# Designing a minibinder against a Roadblock/LAMTOR2 domain-containing protein

The target is a Roadblock/LAMTOR2 domain-containing protein from Archangiaceae.

Target sequence: MEAVRNICRDLVEGLEGGLACAVIDLRTTQLIGVYNKVTGKSTLHEAVVAGFAEMFRGPSVTRVEQLVRMQRGIPENGDYAFQEIQIVSRNNLHFASVLSQGRAALMLITSRSTRLEEGWRGVREHIPRIEAVLSTAH

Starting binder sequence: SSLSEKEKKKKIADNEAKEVGFSSIEEVFKSPDNVHKLSTEVLETLFKKNPVAALAFVVATYKLQTTLAMSDDEEELEDAEDEFIDAASELVS

Modelled complex:
């Protein structure tokens, strides 16, 4: 979706070290919008999108959440246990956040030069714009 | 002589790859699709055994898939492969 792509672009381009940003439908594992600044690379690979979705809806994550809820006496309610995920690799930082009440997630990939605080501020500041677009698209 | 700890972990990962139909763990590392296939089969069989180890394996899988898809850095790839092997070995054990 062009509007989502433009918001992803604003996030990536407004951030020191920004490389790629995507919004992924967690129910279908489809890209809703993506902006990839990295020259010589195409959009996000399907396996990467699938692996990303596993961290929010995968059977292992679901089972861990279920065990925690049972141990604490909390009923099942359909909410994700993880709302925000940060991954640090040798060359990159990954910032991911659930949005649209768990129907989608935003993923931001940066170089290591991005300050963690700035990466999270960027993600959190762009979520309302993305959610507004998604709520009107149906 | 006896195998090092790293060699033992790699042999475990090799065995898992062969059970899914790959010739070796090295074949799995040739593409994100191969990693996805192996990880799916391993998780479906073993996630209940140790859910915390399974979660660590999911994270290692994502990092390896991302590195294979987006990076030309051989050292980063080796780190992701080693982390995947470690996580698979821990889950299987």
């Amino acid at each position: 979706m062009e509007a989502v792509r433009n918001i992803c672009r604003d996030l990536v381009e407004g951030l020191e070290g920004g490389l790629a940003c995507a919004v992924i439908d967690l129910r279908t594992t489809q890209l809703i919008g993506v902006y990839n600044k990295v020259t010589g690379k195409s959009t996000l690979h399907e396996a990467v999108v699938a692996g990303f979705a596993e961290m929010f809806r995968g059977p292992s994550v679901t089972r861990v959440e279920q065990l925690v809820r049972m141990q604490r006496g909390i009923p099942e309610n359909g909410d994700y246990a993880f709302q925000e995920i940060q991954i640090v690799s040798r060359n990159n930082l990954h910032f991911a956040s659930v949005l649209s009440q768990g129907r989608a997630a935003l993923m931001l990939i940066t170089s290591r030069s991005t300050r963690l605080e700035e990466g999270w501020r960027g993600v959190r500041e762009h979520i309302p714009r993305i959610e507004a677009v998604l709520s009107t698209a149906h | 002589s006896s195998l090092s700890e790293k060699e033992k972990k790699k042999k475990i990962a090799d065995n898992e790859a062969k059970e899914v139909g790959f010739s070796s763990i090295e074949e799995v590392f040739k593409s994100p699709d191969n990693v996805h296939k192996l990880s799916t089969e391993v998780l479906e069989t073993l996630f209940k055994k140790n859910p915390v180890a399974a979660l660590a394996f999911v994270v290692a899988t994502y990092k390896l898939q991302t590195t294979l898809a987006m990076s030309d850095d051989e050292e980063e790839l080796e780190d992701a492969e080693d982390e995947f092997i470690d996580a698979a070995s821990e889950l299987v054990s």

All structures and binding effects here are model predictions, and experiments might show something different.

## Design 1: D33M, Y62F, E76L

These substitutions are expected to reduce affinity. The binder's Tyr62 hydrogen-bonds to target His94, and its Glu76 to target Ser89 and Asn91; phenylalanine and leucine side chains can do neither. That may matter, but the variant has no reliable pose to confirm it. The starting sequence remains the working design.

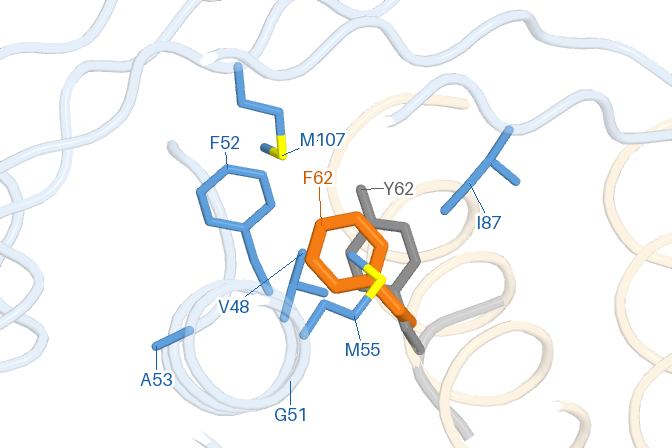
Y62F laid onto the earlier pose, with the old side chain gray, the new one orange and target residues, including Phe52, Met55 and Ile87, blue. Only one of the repeated predictions is pictured each time, with dashes for its possible hydrogen bonds; the description keeps to bonds found in a majority of the models.

## Design 2: F47Y

The predicted effect is negative. The binder's Phe47 rests against target Arg63, and tyrosine adds only a hydroxyl. The new pose is too uncertain to show why this hurts, and Phe47 stays.

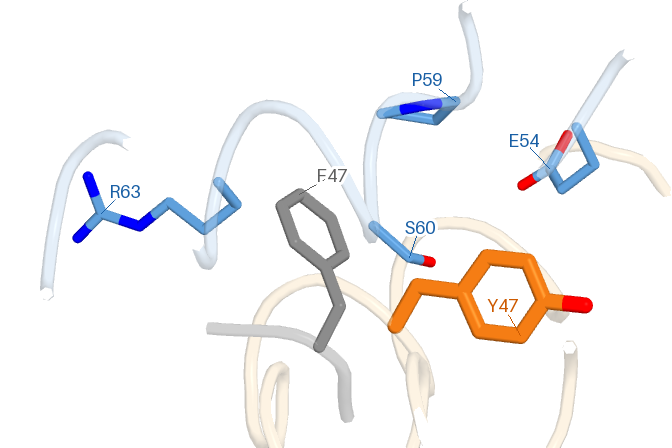
F47Y with target Pro59, Ser60 and Arg63.

## Design 3: A69E

A69E is expected to reduce affinity and is dropped. The binder's Ala69 grazes target Lys41, His45 and Val48. Glutamate brings length and charge, but without a dependable pose its effect is unexplained.

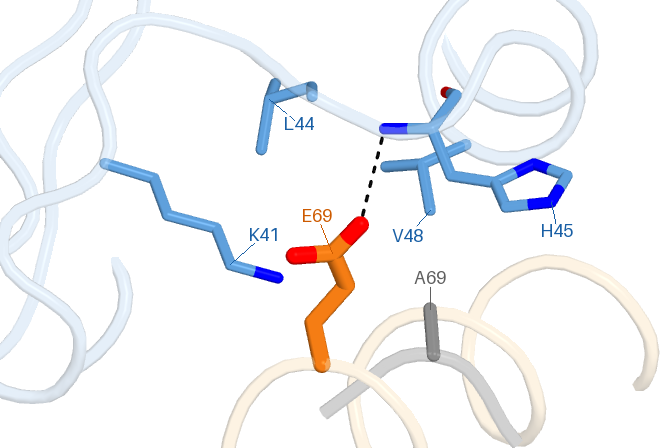
A69E with target Lys41, Leu44, His45 and Val48.

## Design 4: V58D

Here the predicted effect is negative. The binder's Val58 lies against target Glu54 and Met55, so aspartate could bring like charges together. No trustworthy pose supports that guess, and valine is retained.

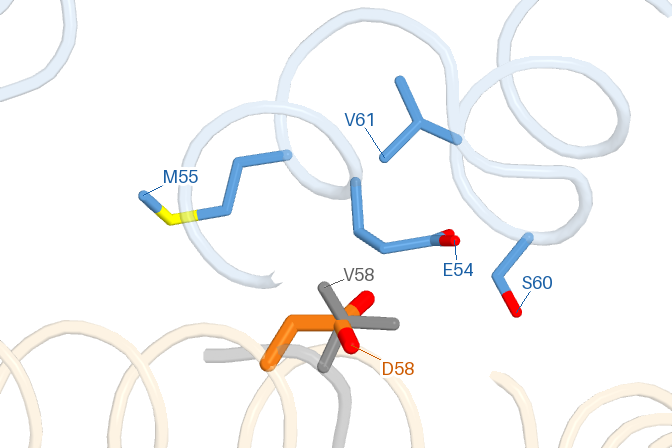
V58D laid onto the earlier pose, with target Glu54, Met55 and Ser60.

## Design 5: K30S, L43K

The pair is expected to reduce affinity and is not kept. The binder's Lys30 has no stable target contact and its Leu43 only brushes target Ser60. These sparse contacts explain little, and the variant's placement is uncertain.

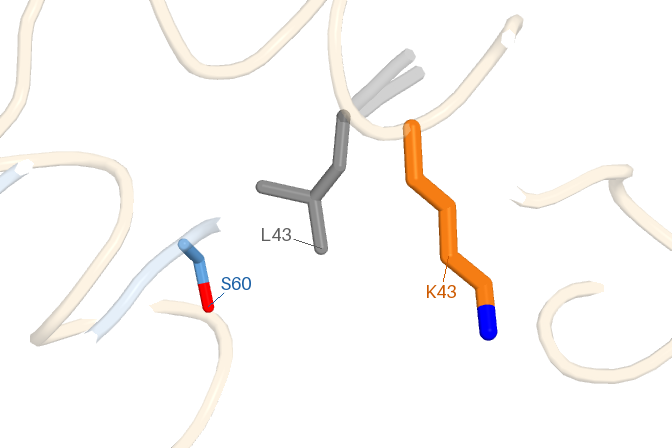
L43K with target Ser60.

## Design 6: D72N, E75Q, E76R

The predicted effect of this set is negative. It removes three negative charges from the binder, including Glu75, which forms a salt bridge with target Arg90, and puts arginine near that same residue. Repulsion is plausible, though the pose is unresolved. The working design is unchanged.

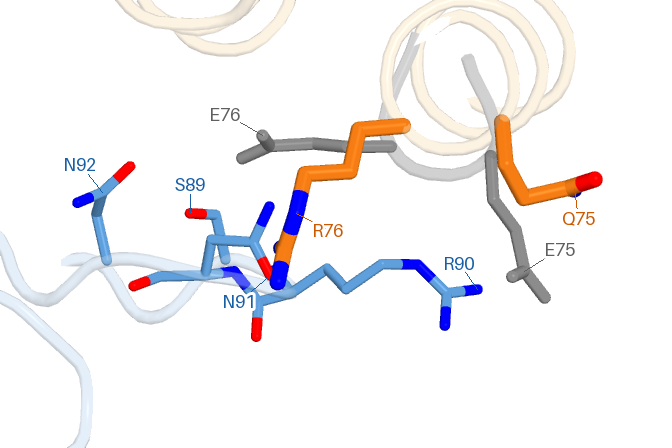
E76R and E75Q laid onto the earlier pose, with target Ser89, Arg90 and Asn91.

## Design 7: P32V, Q65F, T66V

This combination is expected to reduce affinity and is set aside. The binder's Pro32 contacts target His45, its Thr66 contacts target His94, and its Gln65 skims target Ala47, Val48 and Gly51. Lacking a credible new pose, we cannot single out a cause.

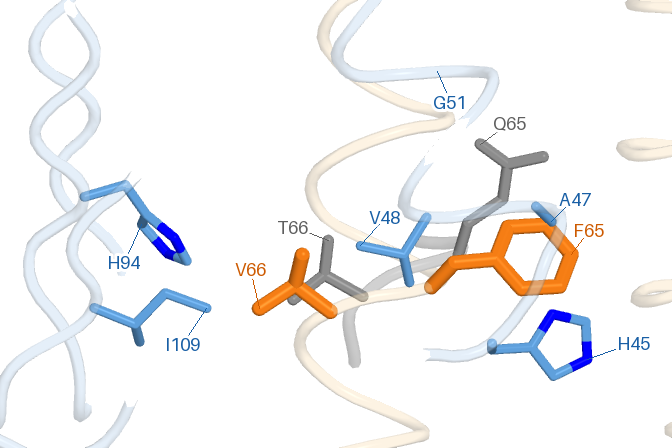
Q65F and T66V with target Ala47, Val48, His94 and Ile109.

## Design 8: T40Q, K63V

The predicted effect is positive, and this becomes the working design. Binder position 40 makes no lasting target contact either way. The binder's Lys63 lies against target Ile87 and Ser89 and hydrogen-bonds to the Val88 backbone, whereas valine touches this strand only lightly.

Neighboring contacts shift too: binder Thr66 trades target His94 for Ile109, and binder Met70 gains target Ala20. The shorter side chain may let the helix settle differently, although neither substitution is tested alone.

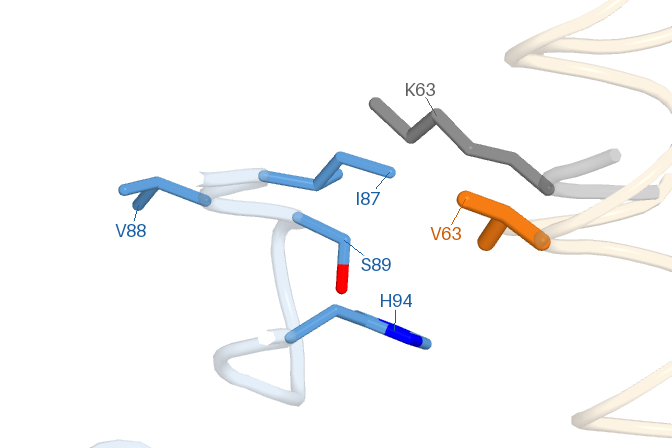
K63V with target Ile87, Val88, Ser89 and His94.

## Design 9: A69E

This time A69E is expected to enhance affinity greatly, and it is carried forward. Where the binder's alanine only grazes target Thr39 and Val48, glutamate packs against target Leu44 and hydrogen-bonds to the His45 backbone. Its reach, and a carboxylate able to accept a backbone hydrogen bond, probably suit this loop.

The background differs from that of design 3 only by T40Q and K63V. A substitution's value can therefore depend on the rest of the binder.

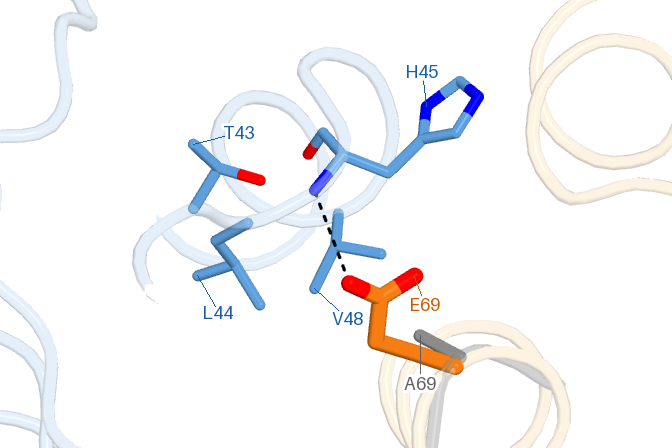
A69E with target Thr43, Leu44, His45 and Val48.

## Design 10: L43Y, F47I, V58I

The predicted effect is strongly negative, so all three are discarded. The binder's Tyr43 gains a hydrogen bond to the target's Ser60 backbone. However, binder Ile47 keeps only target Arg63, losing phenylalanine's contacts with Pro59 and Ser60, and binder Ile58 loses valine's close fit against target Glu54 and Met55. The lost packing may outweigh the new bond.

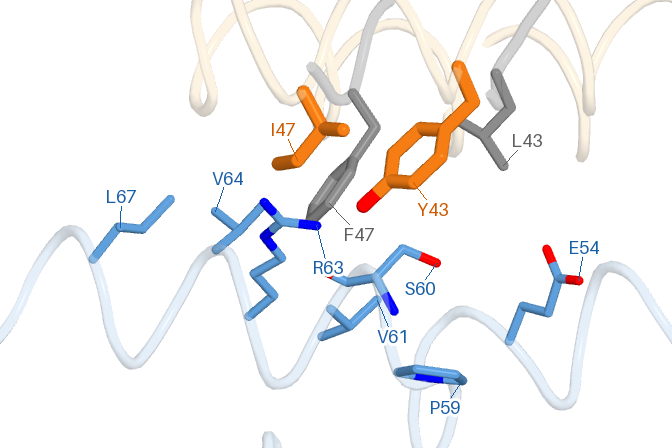
F47I and L43Y with target Glu54, Pro59, Ser60 and Arg63.

## Design 11: H36F, F47K

Together these are expected to enhance affinity, and both enter the working design. The binder's His36 contacts target Ala47, while phenylalanine lies over target Ala50 and Gly51, whose small size leaves room for a flat hydrophobic ring. Binder Lys47 retains only target Pro59 among its earlier partners. Phe36 seems the likelier source of the gain, but it is not isolated.

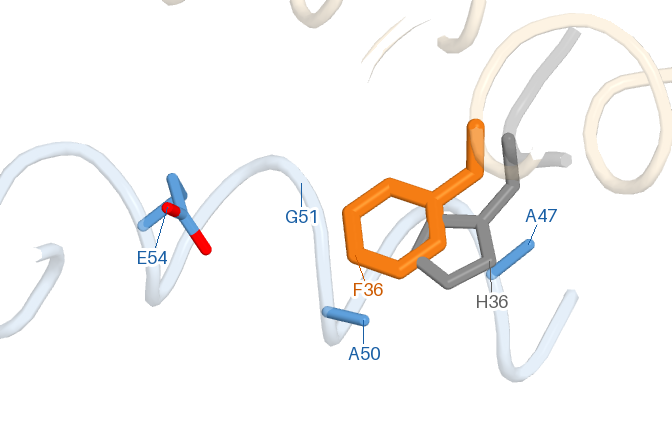
H36F with target Ala47, Ala50 and Gly51.

## Design 12: K10R, K47Y, V58D

The predicted effect is positive, and all three are kept. Binder position 10 stays off the interface, and binder Tyr47 contacts target Pro59 as lysine does. Binder Asp58 gives up valine's packing and sits near the like charge of target Glu54, but hydrogen-bonds to Ser60. Next door, binder Val59 gains target Met55.

These new contacts may offset the repulsion. Tyr47 and Asp58 each fare poorly in the starting background, so context again appears to matter.

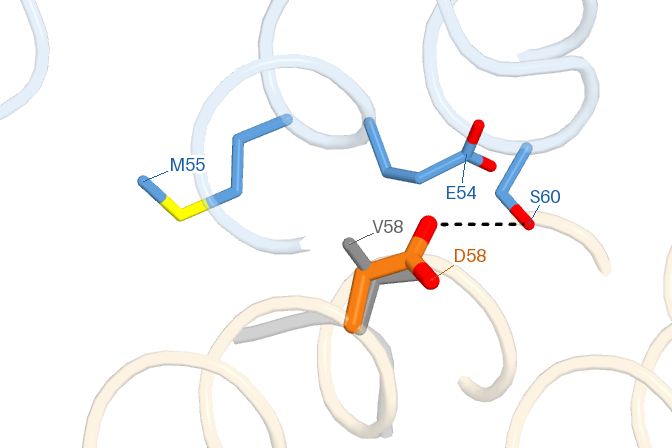
V58D with target Glu54, Met55 and Ser60.

## Design 13: L43K, Q65L, F84Y

This trio is expected to enhance affinity and becomes the working design. The binder's Lys43 forms a salt bridge with target Glu54, where leucine only brushes Ser60. Its positive charge may also ease the repulsion from binder Asp58, which is absent in design 5.

Binder Leu65 loses glutamine's hydrogen bond to the target's Ala47 backbone but packs against both Ala47 and Val48, a good nonpolar match. Binder position 84 has no persistent target contact. The credit cannot be divided.

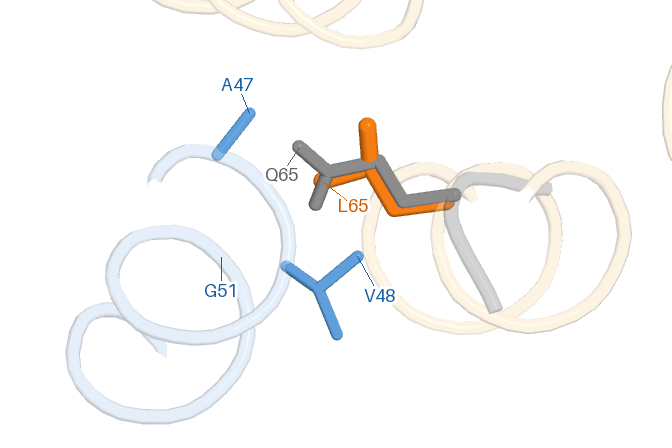
Q65L with target Ala47, Val48 and Gly51.

## Design 14: V42L, Y47S, E69A

The predicted effect is negative, and the working design stands. Binder position 42 remains away from the target, but two interface side chains shrink. Binder Ser47 loses target Pro59 and scarcely reaches Ser60, while binder Ala69 loses glutamate's packing against target Leu44 and Val48. Binder Asp58 also loses its hydrogen bond to target Ser60. The result is consistent with design 9, though E69A is not alone here.

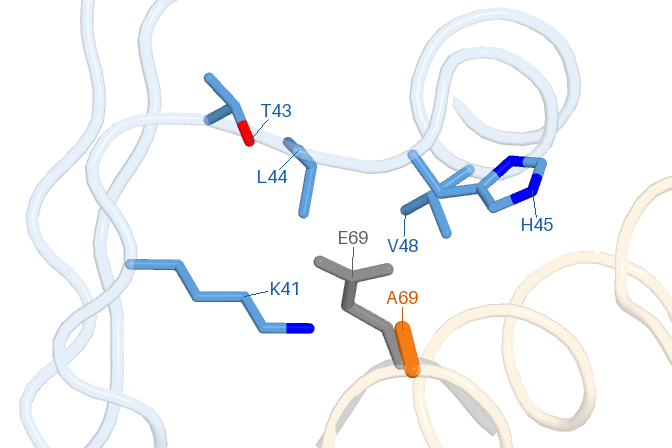
E69A with target Leu44, His45 and Val48.

## Design 15: P32E, E76Q, D79E

Affinity is expected to stay about the same, and the set is not adopted. Each new binder residue keeps its predecessor's partners: Glu32 contacts target His45, Gln76 contacts target Asn91, and Glu79 preserves the salt bridge to target Arg90 and hydrogen bond to Asn91.

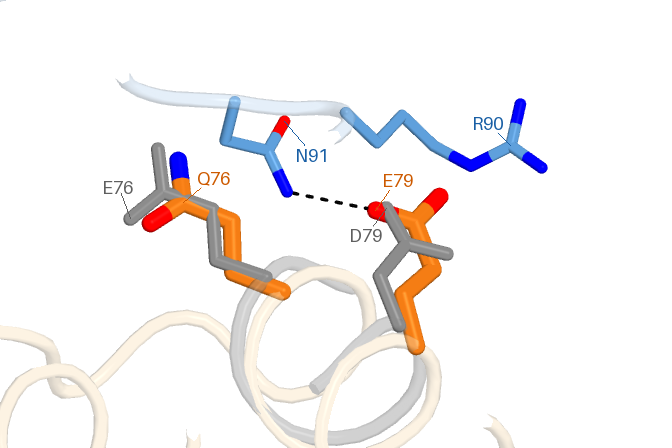
D79E and E76Q with target Arg90 and Asn91.

## Design 16: E76D, E83L

The predicted effect is roughly neutral, so neither is kept. Binder Asp76 adds a hydrogen bond to target Asn91, while binder Leu83 gives up glutamate's salt bridge and backbone hydrogen bond with target Arg90. Gain and loss may cancel, or both may matter little.

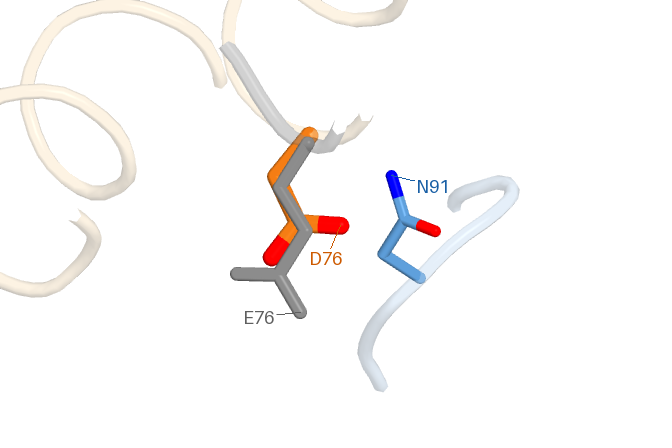
E76D with target Asn91.

## Design 17: P32F, P51V, E76M

These substitutions are expected to reduce affinity sharply and are dropped. Binder Phe32 adds target Val48 to its His45 contact, and binder Met76 still touches target Asn91. Binder Val51 keeps target Arg63 and Val64 but exchanges Leu67 for Ser60.

Elsewhere, binder Phe36, Tyr47 and Val59 lose target Gly51, Ser60 and Met55, respectively. Replacing two rigid prolines may alter how the helices sit, although the individual effects are unknown.

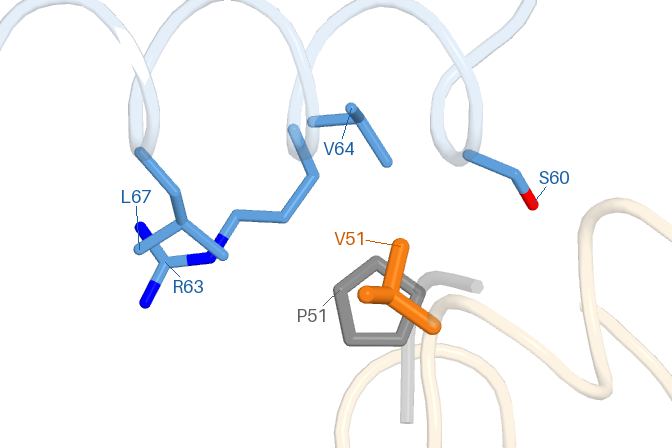
P51V with target Ser60, Arg63, Val64 and Leu67.

## The overall best design

Design 13 is the best overall, with a confidently modelled interface and a predicted affinity far above that of the start. It carries K10R, H36F, T40Q, L43K, F47Y, V58D, K63V, Q65L, A69E and F84Y.

Final binder sequence: SSLSEKEKKRKIADNEAKEVGFSSIEEVFKSPDNVFKLSQEVKETLYKKNPVAALAFDVATYVLLTTLEMSDDEEELEDAEDEYIDAASELVS

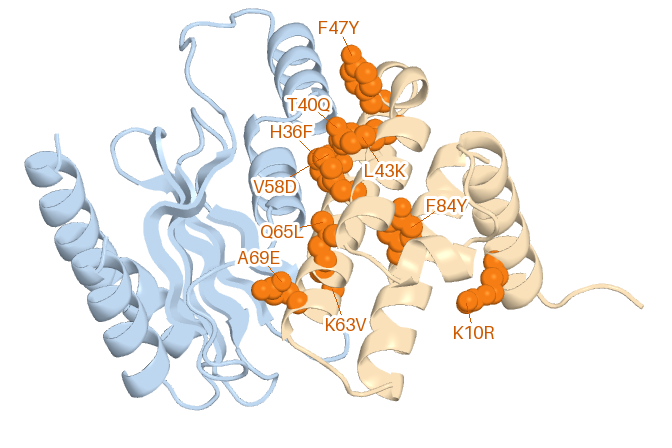
The final complex, with the target pale blue, the binder pale orange and side chains that differ from the start as orange spheres.

## What this target wants from a binder

The predictions favor a largely hydrophobic helix face centered on binder Tyr62, which nestles among target Gly51, Phe52, Met55, Ile87 and Met107 and hydrogen-bonds to His94. Binder Pro51, Leu55, Val59, Leu65 and Met70 extend that surface, with a compact valine at 63. On the adjacent binder helix, they favor Phe36 over target Ala50 and Gly51, and a long or aromatic side chain at 47 that reaches target Pro59.

Among polar binder residues, Glu69 beside target Leu44 has the clearest support, provided Gln40 and Val63 are present. The best design also pairs binder Lys43 with target Glu54, binder Asp58 with target Ser60, and acids at binder positions 79 and 83 with target Arg90. That last patch tolerates some change.

The predictions disfavor combinations that shrink binder residues 47 and 69, put isoleucine at 47 and 58, replace both Pro32 and Pro51, or swap the acids near target Arg90 for neutral and positive residues. Most of these preferences come from grouped substitutions and may shift with the surrounding sequence.